Interviewer: A phenylalanine sits in a loop of our target, the curlin subunit CsgB from Alishewanella, with a glycine on either side. A nanobody is modelled against it.

The target sequence is MGVAEVSANDASISLAQLLDRHGNSNALVILQRGTVNSADVTQSGLANVAELQQIGMLNEIALQQAGVGNQASVRQVGFGNQANLAQLGNANAISLEQWGGQSFDLTQIGNGIEISIVQY

The starting nanobody is QVQLQESGGGLVQAGGSLRLSCTYSGQGFREYSFGWFRQAPGKERETVATIYYDGVTTQYADAVKGRFTISRDNAKDTVYLEMNSLKPEDTAVYYCASIKRLGPFSREMNWGQGTQVTVSS

Predicted complex (target, then binder):
Amino acid sequence: MGVAEVSANDASISLAQLLDRHGNSNALVILQRGTVNSADVTQSGLANVAELQQIGMLNEIALQQAGVGNQASVRQVGFGNQANLAQLGNANAISLEQWGGQSFDLTQIGNGIEISIVQY
Amino acid sequence: QVQLQESGGGLVQAGGSLRLSCTYSGQGFREYSFGWFRQAPGKERETVATIYYDGVTTQYADAVKGRFTISRDNAKDTVYLEMNSLKPEDTAVYYCASIKRLGPFSREMNWGQGTQVTVSS
């Protein structure tokens, strides 16, 4: 045998393990400006990205991302917006804008599901 | 049942003033935070001013800062919007809304019927 195929965790890292260590982290950016804005985020898995912005009073986001490569962008402006979102699977995407007094619930189950919503 | 009724709208010339009232009927006025919203013809509804249930914490849209003041009177179960230096761009139906948090992702939100404000040149 020319090359021994030892799968040692220190000497050989699979491509998936390397990406997990250096480029596949979950990412979360939250901007909250105002009064009593609340965001509850759970990210499990790899390379899930969430960008959340709450500007105003009493805005609320719940976001669950479970899987690989899910993307969420949520912007709430005003008073009393609620968003309850779950992405279960891979490569799902949601973009949501709410402009005051809006409520939105969505669960994406699957792969590659994309939705973009603006509520006034 | 909670009911909100706006009043005080009308026709006013640019540069003038109006005071809107939102009268709350029901239990527990002090537990609610309130907001004033407006919707101009052909436009989406937008938040104008908000007041937290503490009666002190307020926020305003950039377009009305320095001109509008929100306040509340817990003895009269009423929320006010004092509008000064009115511009034609302020022409809209103005709505009052109330919100009370009931728990995580649970809230009671109520809307009034609206009052027309028209600002002429």

How does the nanobody meet that ring?

Designer: It surrounds the ring, target F79, with its own S33, F37, T50, I99 and M109. Its CDR2 loop lies against target T35 and M57, while CDR3 reaches the strands carrying target D40, E60 and Q82. Numbering is sequential along each chain, rather than by an antibody scheme. Every structure here, and every gain, loss or tie, is computed rather than measured.

Interviewer: Each variant is compared with the baseline, the best design so far. What does S33L do in the binder's CDR1?

Designer: Predicted affinity decreases sharply. The small serine rests against target F79, whereas the leucine variant cannot be placed reliably. A branched, bulkier side chain probably crowds the ring.

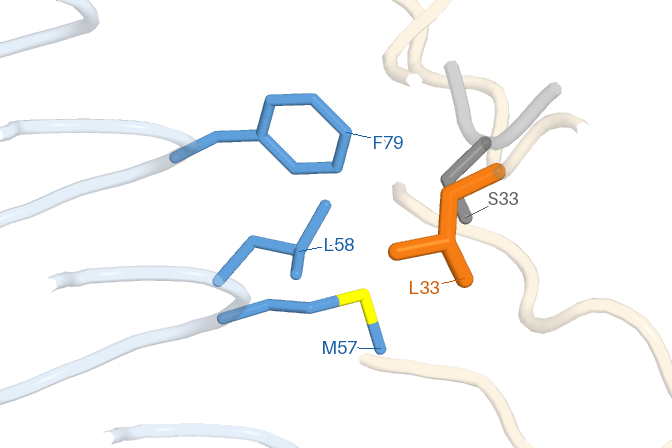
Binder replacement S33L near target M57, L58 and F79, with the old side chain gray, the new one orange and target residues blue. Here and below, any dashes link polar atoms that lie close in one sampled model; a bond that most other predictions lack is treated as absent in the text.

Interviewer: And F105M, in CDR3?

Designer: It is predicted to bind better and becomes the baseline. The phenylalanine lies on target D40, E60, I61 and A62, with a backbone hydrogen bond to Q82. Methionine keeps E60 and A62 and extends along Q82, A83 and N84. That hydrogen bond goes, as does binder R101's contact with target L58, but a flexible chain may follow these strands better than a rigid ring.

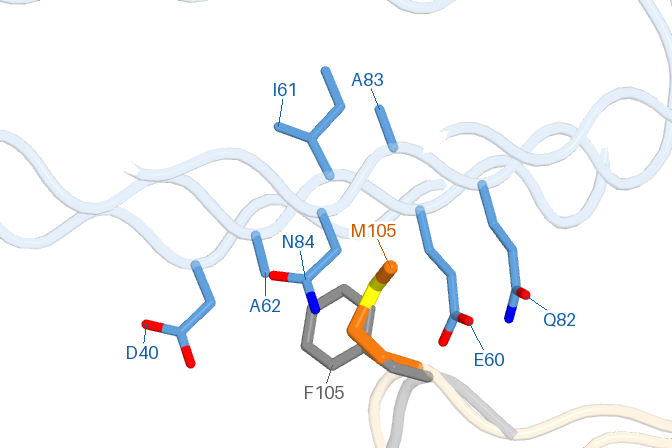
F105M beside target D40, E60, A62, Q82 and N84.

Interviewer: What about Y52F, R101N, G103K and M105H together?

Designer: The calculation strongly disfavors them. In the baseline, binder Y52 covers target V36, M57 and L58, R101 forms a salt bridge with target E60, and G103 only grazes E60. Asparagine cannot supply that charge, and histidine puts a polar ring in place of the new methionine. With no dependable structure, I cannot single out a cause.

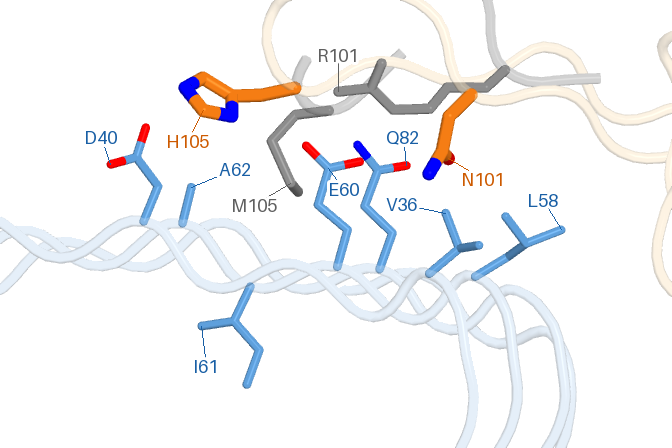
M105H and R101N near target D40, L58, E60 and Q82.

Interviewer: How do F34Y, Y52R, S106P and R107Y fare?

Designer: That variant is predicted to bind much worse, and its placement is uncertain. Binder F34 and S106 have only marginal contacts to begin with. R107, however, lies along target Q82 and hydrogen-bonds to the G80 backbone, which tyrosine may not manage. Arginine at 52 also brings charge to a hydrophobic patch, and proline restricts CDR3. Any of these could contribute.

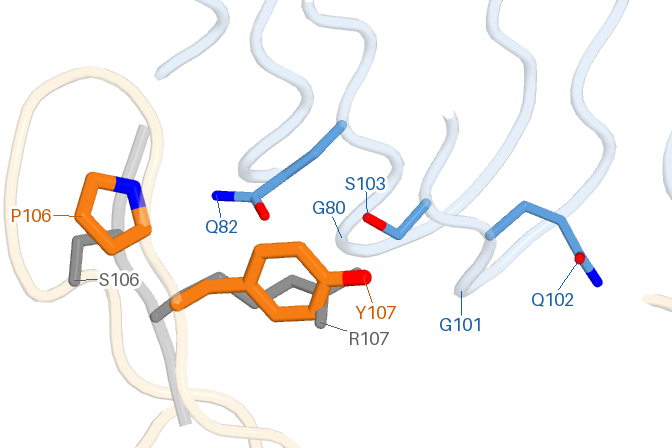
R107Y and S106P laid onto the earlier design's pose, near target G80, Q82 and Q102.

Interviewer: What happens with Q59Y in CDR2?

Designer: Predicted affinity decreases. Glutamine hydrogen-bonds to target T35 and the G56 backbone, and touches M57. Tyrosine simply rests on target G34 and G56. New hydrogen bonds appear elsewhere, to target Y120 and G101, but binder F37 loses target G100 and binder M105 loses N84. In these surroundings, the ring apparently fails to repay what is given up.

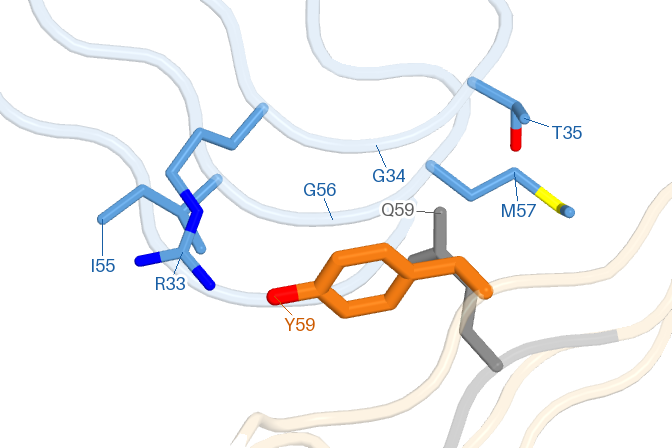
Q59Y beside target G34, T35, G56 and M57.

Interviewer: Take S33T, Y52N, Q59K and R107P as a set.

Designer: They are heavily disfavored by the calculation, which finds no trustworthy arrangement. Threonine adds bulk beside target F79, asparagine removes the ring covering V36 and L58, and lysine replaces the amide bonded to T35. Proline cannot reproduce arginine's bond to target G80. These are plausible costs, though none is isolated.

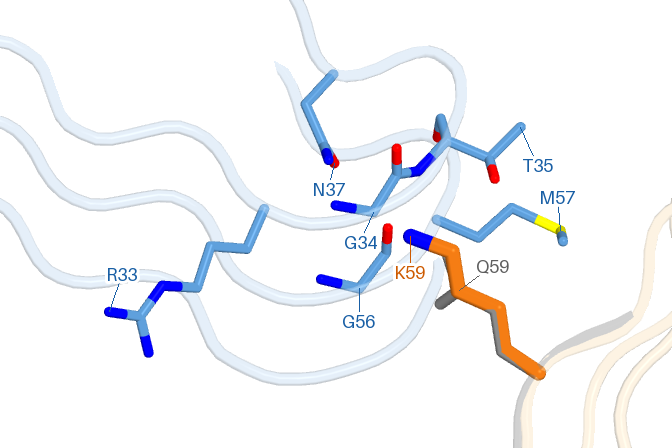
Q59K laid onto the earlier design's pose, near target T35, G56 and M57.

Interviewer: And M105L with M109K, both in CDR3?

Designer: Predicted affinity decreases steeply, and the complex is too uncertain to read. Binder M109 normally lies against target F79 and G101, so lysine would put a charge beside the ring. Leucine at 105 stays hydrophobic but is branched and may not reach as far across the strands. Either could be responsible.

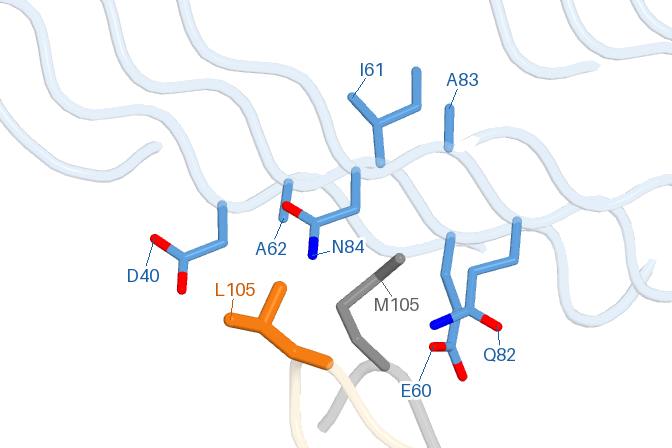
M105L near target E60, A62, Q82, A83 and N84.

Interviewer: What comes of T57E and R101K?

Designer: The calculation favors the pair, and both are carried forward. Binder E57 touches target T35 as threonine did, and K101 preserves the salt bridge to target E60. Meanwhile, binder Q59 loses its bond to the G56 backbone and M109 loses contact with F79. The contacts do not explain the gain.

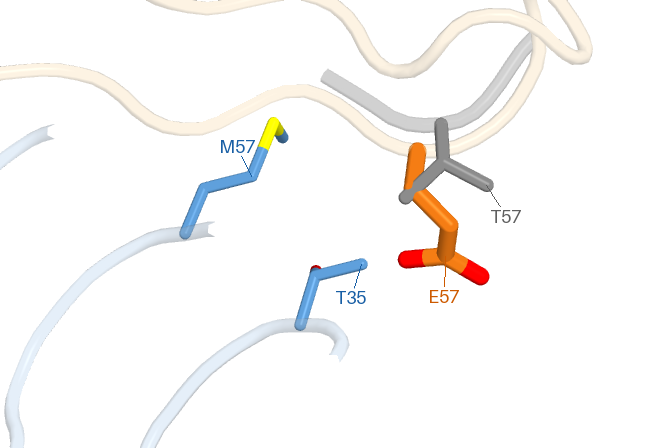
T57E beside target T35 and M57.

Interviewer: How does Q59Y behave on this baseline?

Designer: It is predicted to bind far worse. Glutamine here touches target G34 and hydrogen-bonds to T35, while tyrosine lies over I55 and G56. Binder Y52 also loses target T35, although M109 regains F79. Letting go of T35 may contribute, but hardly explains so large a drop.

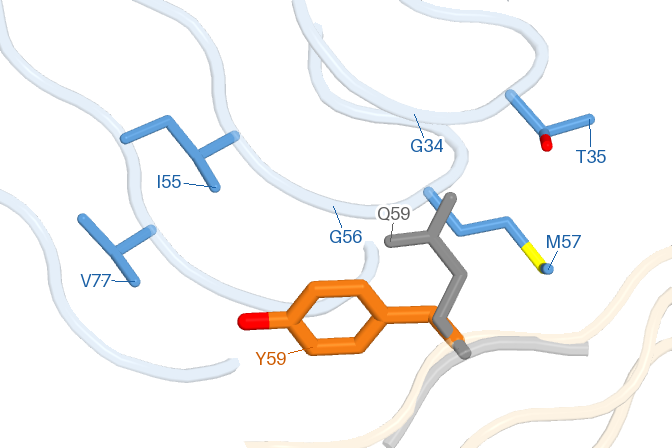
Q59Y among target G34, T35, I55 and G56.

Interviewer: Suppose Q59Y comes with T50G, I99L and P104R.

Designer: Predicted affinity increases, and all four join the baseline. Glycine at 50 nearly gives up threonine's contacts with target M57 and F79, while Y59 trades G34 and T35 for G56 and M57. L99 keeps isoleucine's contacts with target L58 and F79 and adds G80. R104 forms a salt bridge with target D40, where proline only brushed E60.

Elsewhere, binder Y52 loses target T35 and M57, but hydrogen bonds form from binder E57 to T35, and from framework R45 and T47 to the backbones of target G100 and F79. Removing the threonine may make room for the tyrosine, or the other gains may outweigh its cost. No single replacement can take the credit.

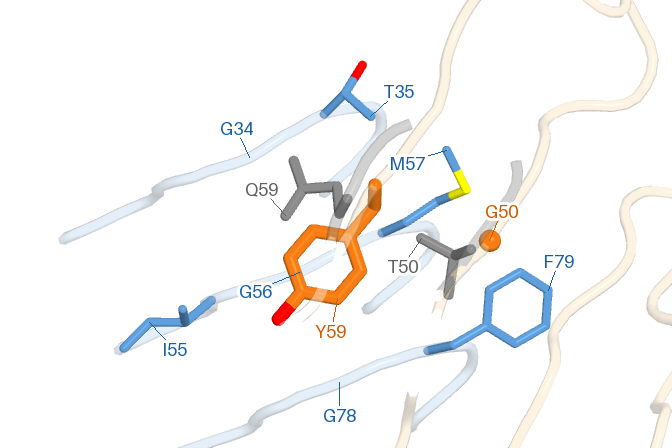
Q59Y and T50G near target G56, M57, G78 and F79.

Interviewer: What about Y52F, Y59V, K101D and M109N?

Designer: The variant is predicted to bind much worse, with no credible structure. Position 52 loses its hydroxyl, and valine offers less surface to target G56 and M57. Binder K101 now only skims target E60, but aspartate would put like charges together. Asparagine removes hydrophobic cover from target F79. Their separate effects are unknown.

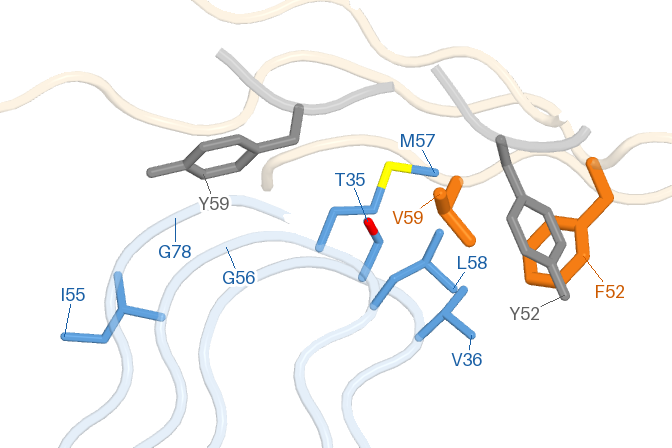
Y52F and Y59V near target V36, G56, M57 and L58.

Interviewer: And G35Y in CDR1, paired with Y52F?

Designer: Predicted affinity decreases greatly, and no reliable placement emerges. Binder G35 sits just within reach of target F79, so a tyrosine could crowd it. Phenylalanine at 52 could in principle still cover target V36 and L58. It is never tested alone, so the hydroxyl's importance remains open.

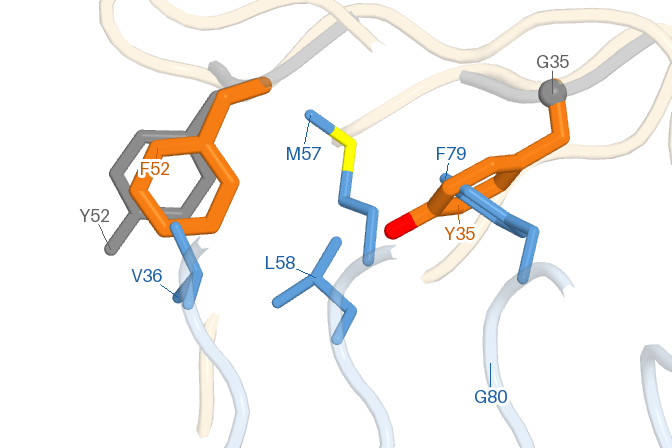
Y52F and G35Y laid onto the earlier design's pose, near target V36, L58 and F79.

Interviewer: What does G50W do by itself?

Designer: It is strongly disfavored by the calculation. Glycine makes only glancing contact with target M57 and F79, and the tryptophan variant has no convincing fit. Threonine fits here in earlier designs, but the largest side chain probably takes space those target residues need.

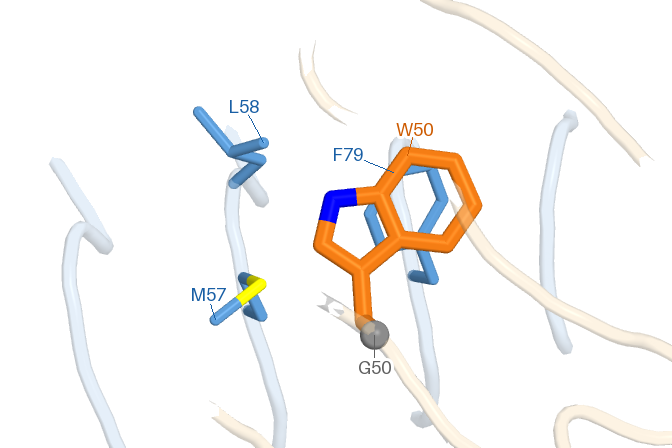
G50W laid onto the earlier design's pose, near target M57, L58 and F79.

Interviewer: How about E57H?

Designer: Predicted affinity is essentially unchanged, so glutamate stays. Histidine still touches target T35 but lacks glutamate's hydrogen bond. This suggests that neither the bond nor the negative charge is essential.

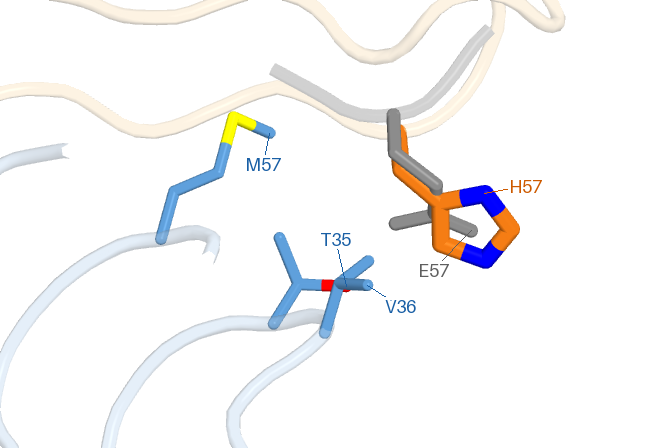
E57H beside target T35, V36 and M57.

Interviewer: And G35E, G50V, E57S and Y59E?

Designer: Together they are predicted to bind far worse. Binder E35 and V50 press against target F79 where the glycines hardly reached, and V50 also meets M57. S57 loses the bond to target T35, while E59 leaves G56 and M57 to touch G34 and hydrogen-bond with T35. Despite small gains elsewhere, binder F37 loses target F79 and G100, and T47 loses its bond to the F79 backbone. Added bulk and charge around the ring may displace it from the framework.

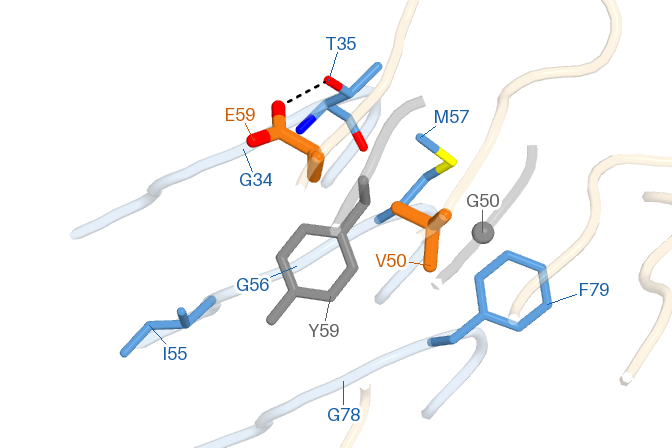
Y59E and G50V near target G34, T35, M57 and F79.

Interviewer: Which design comes out best overall?

Designer: The one carrying T50G, T57E, Q59Y, I99L, R101K, P104R and F105M. It is predicted to bind far better than the start, with a confidently modelled interface, though real binding is unknown.

Its sequence is QVQLQESGGGLVQAGGSLRLSCTYSGQGFREYSFGWFRQAPGKERETVAGIYYDGVETYYADAVKGRFTISRDNAKDTVYLEMNSLKPEDTAVYYCASLKKLGRMSREMNWGQGTQVTVSS

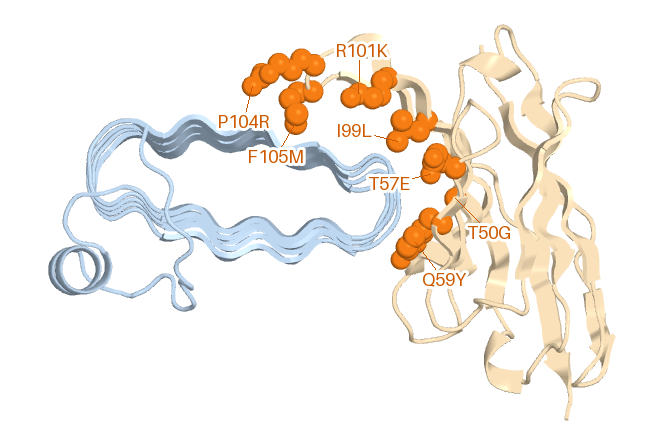
The whole final complex, with the target pale blue, the binder pale orange and side chains that differ from the start as orange spheres.

Interviewer: What does this target want from a binder?

Designer: The predictions favor hydrophobic walls around target F79, from binder F37, L99 and M109, with small residues at 33, 35 and 50 leaving it room. Binder R45, T47 and R107 supply hydrogen bonds to the target's backbone. On the strands, the favored design has a flexible methionine at 105 and a positive charge at 104 facing target D40.

In CDR2, it keeps tyrosine at 52 over target V36 and L58, while 57 tolerates different polar side chains. Tyrosine at 59 is favored only alongside its companion replacements. The predictions argue against bulk at the small positions around F79 and, less certainly, against charge beside that ring or an acidic residue facing target E60.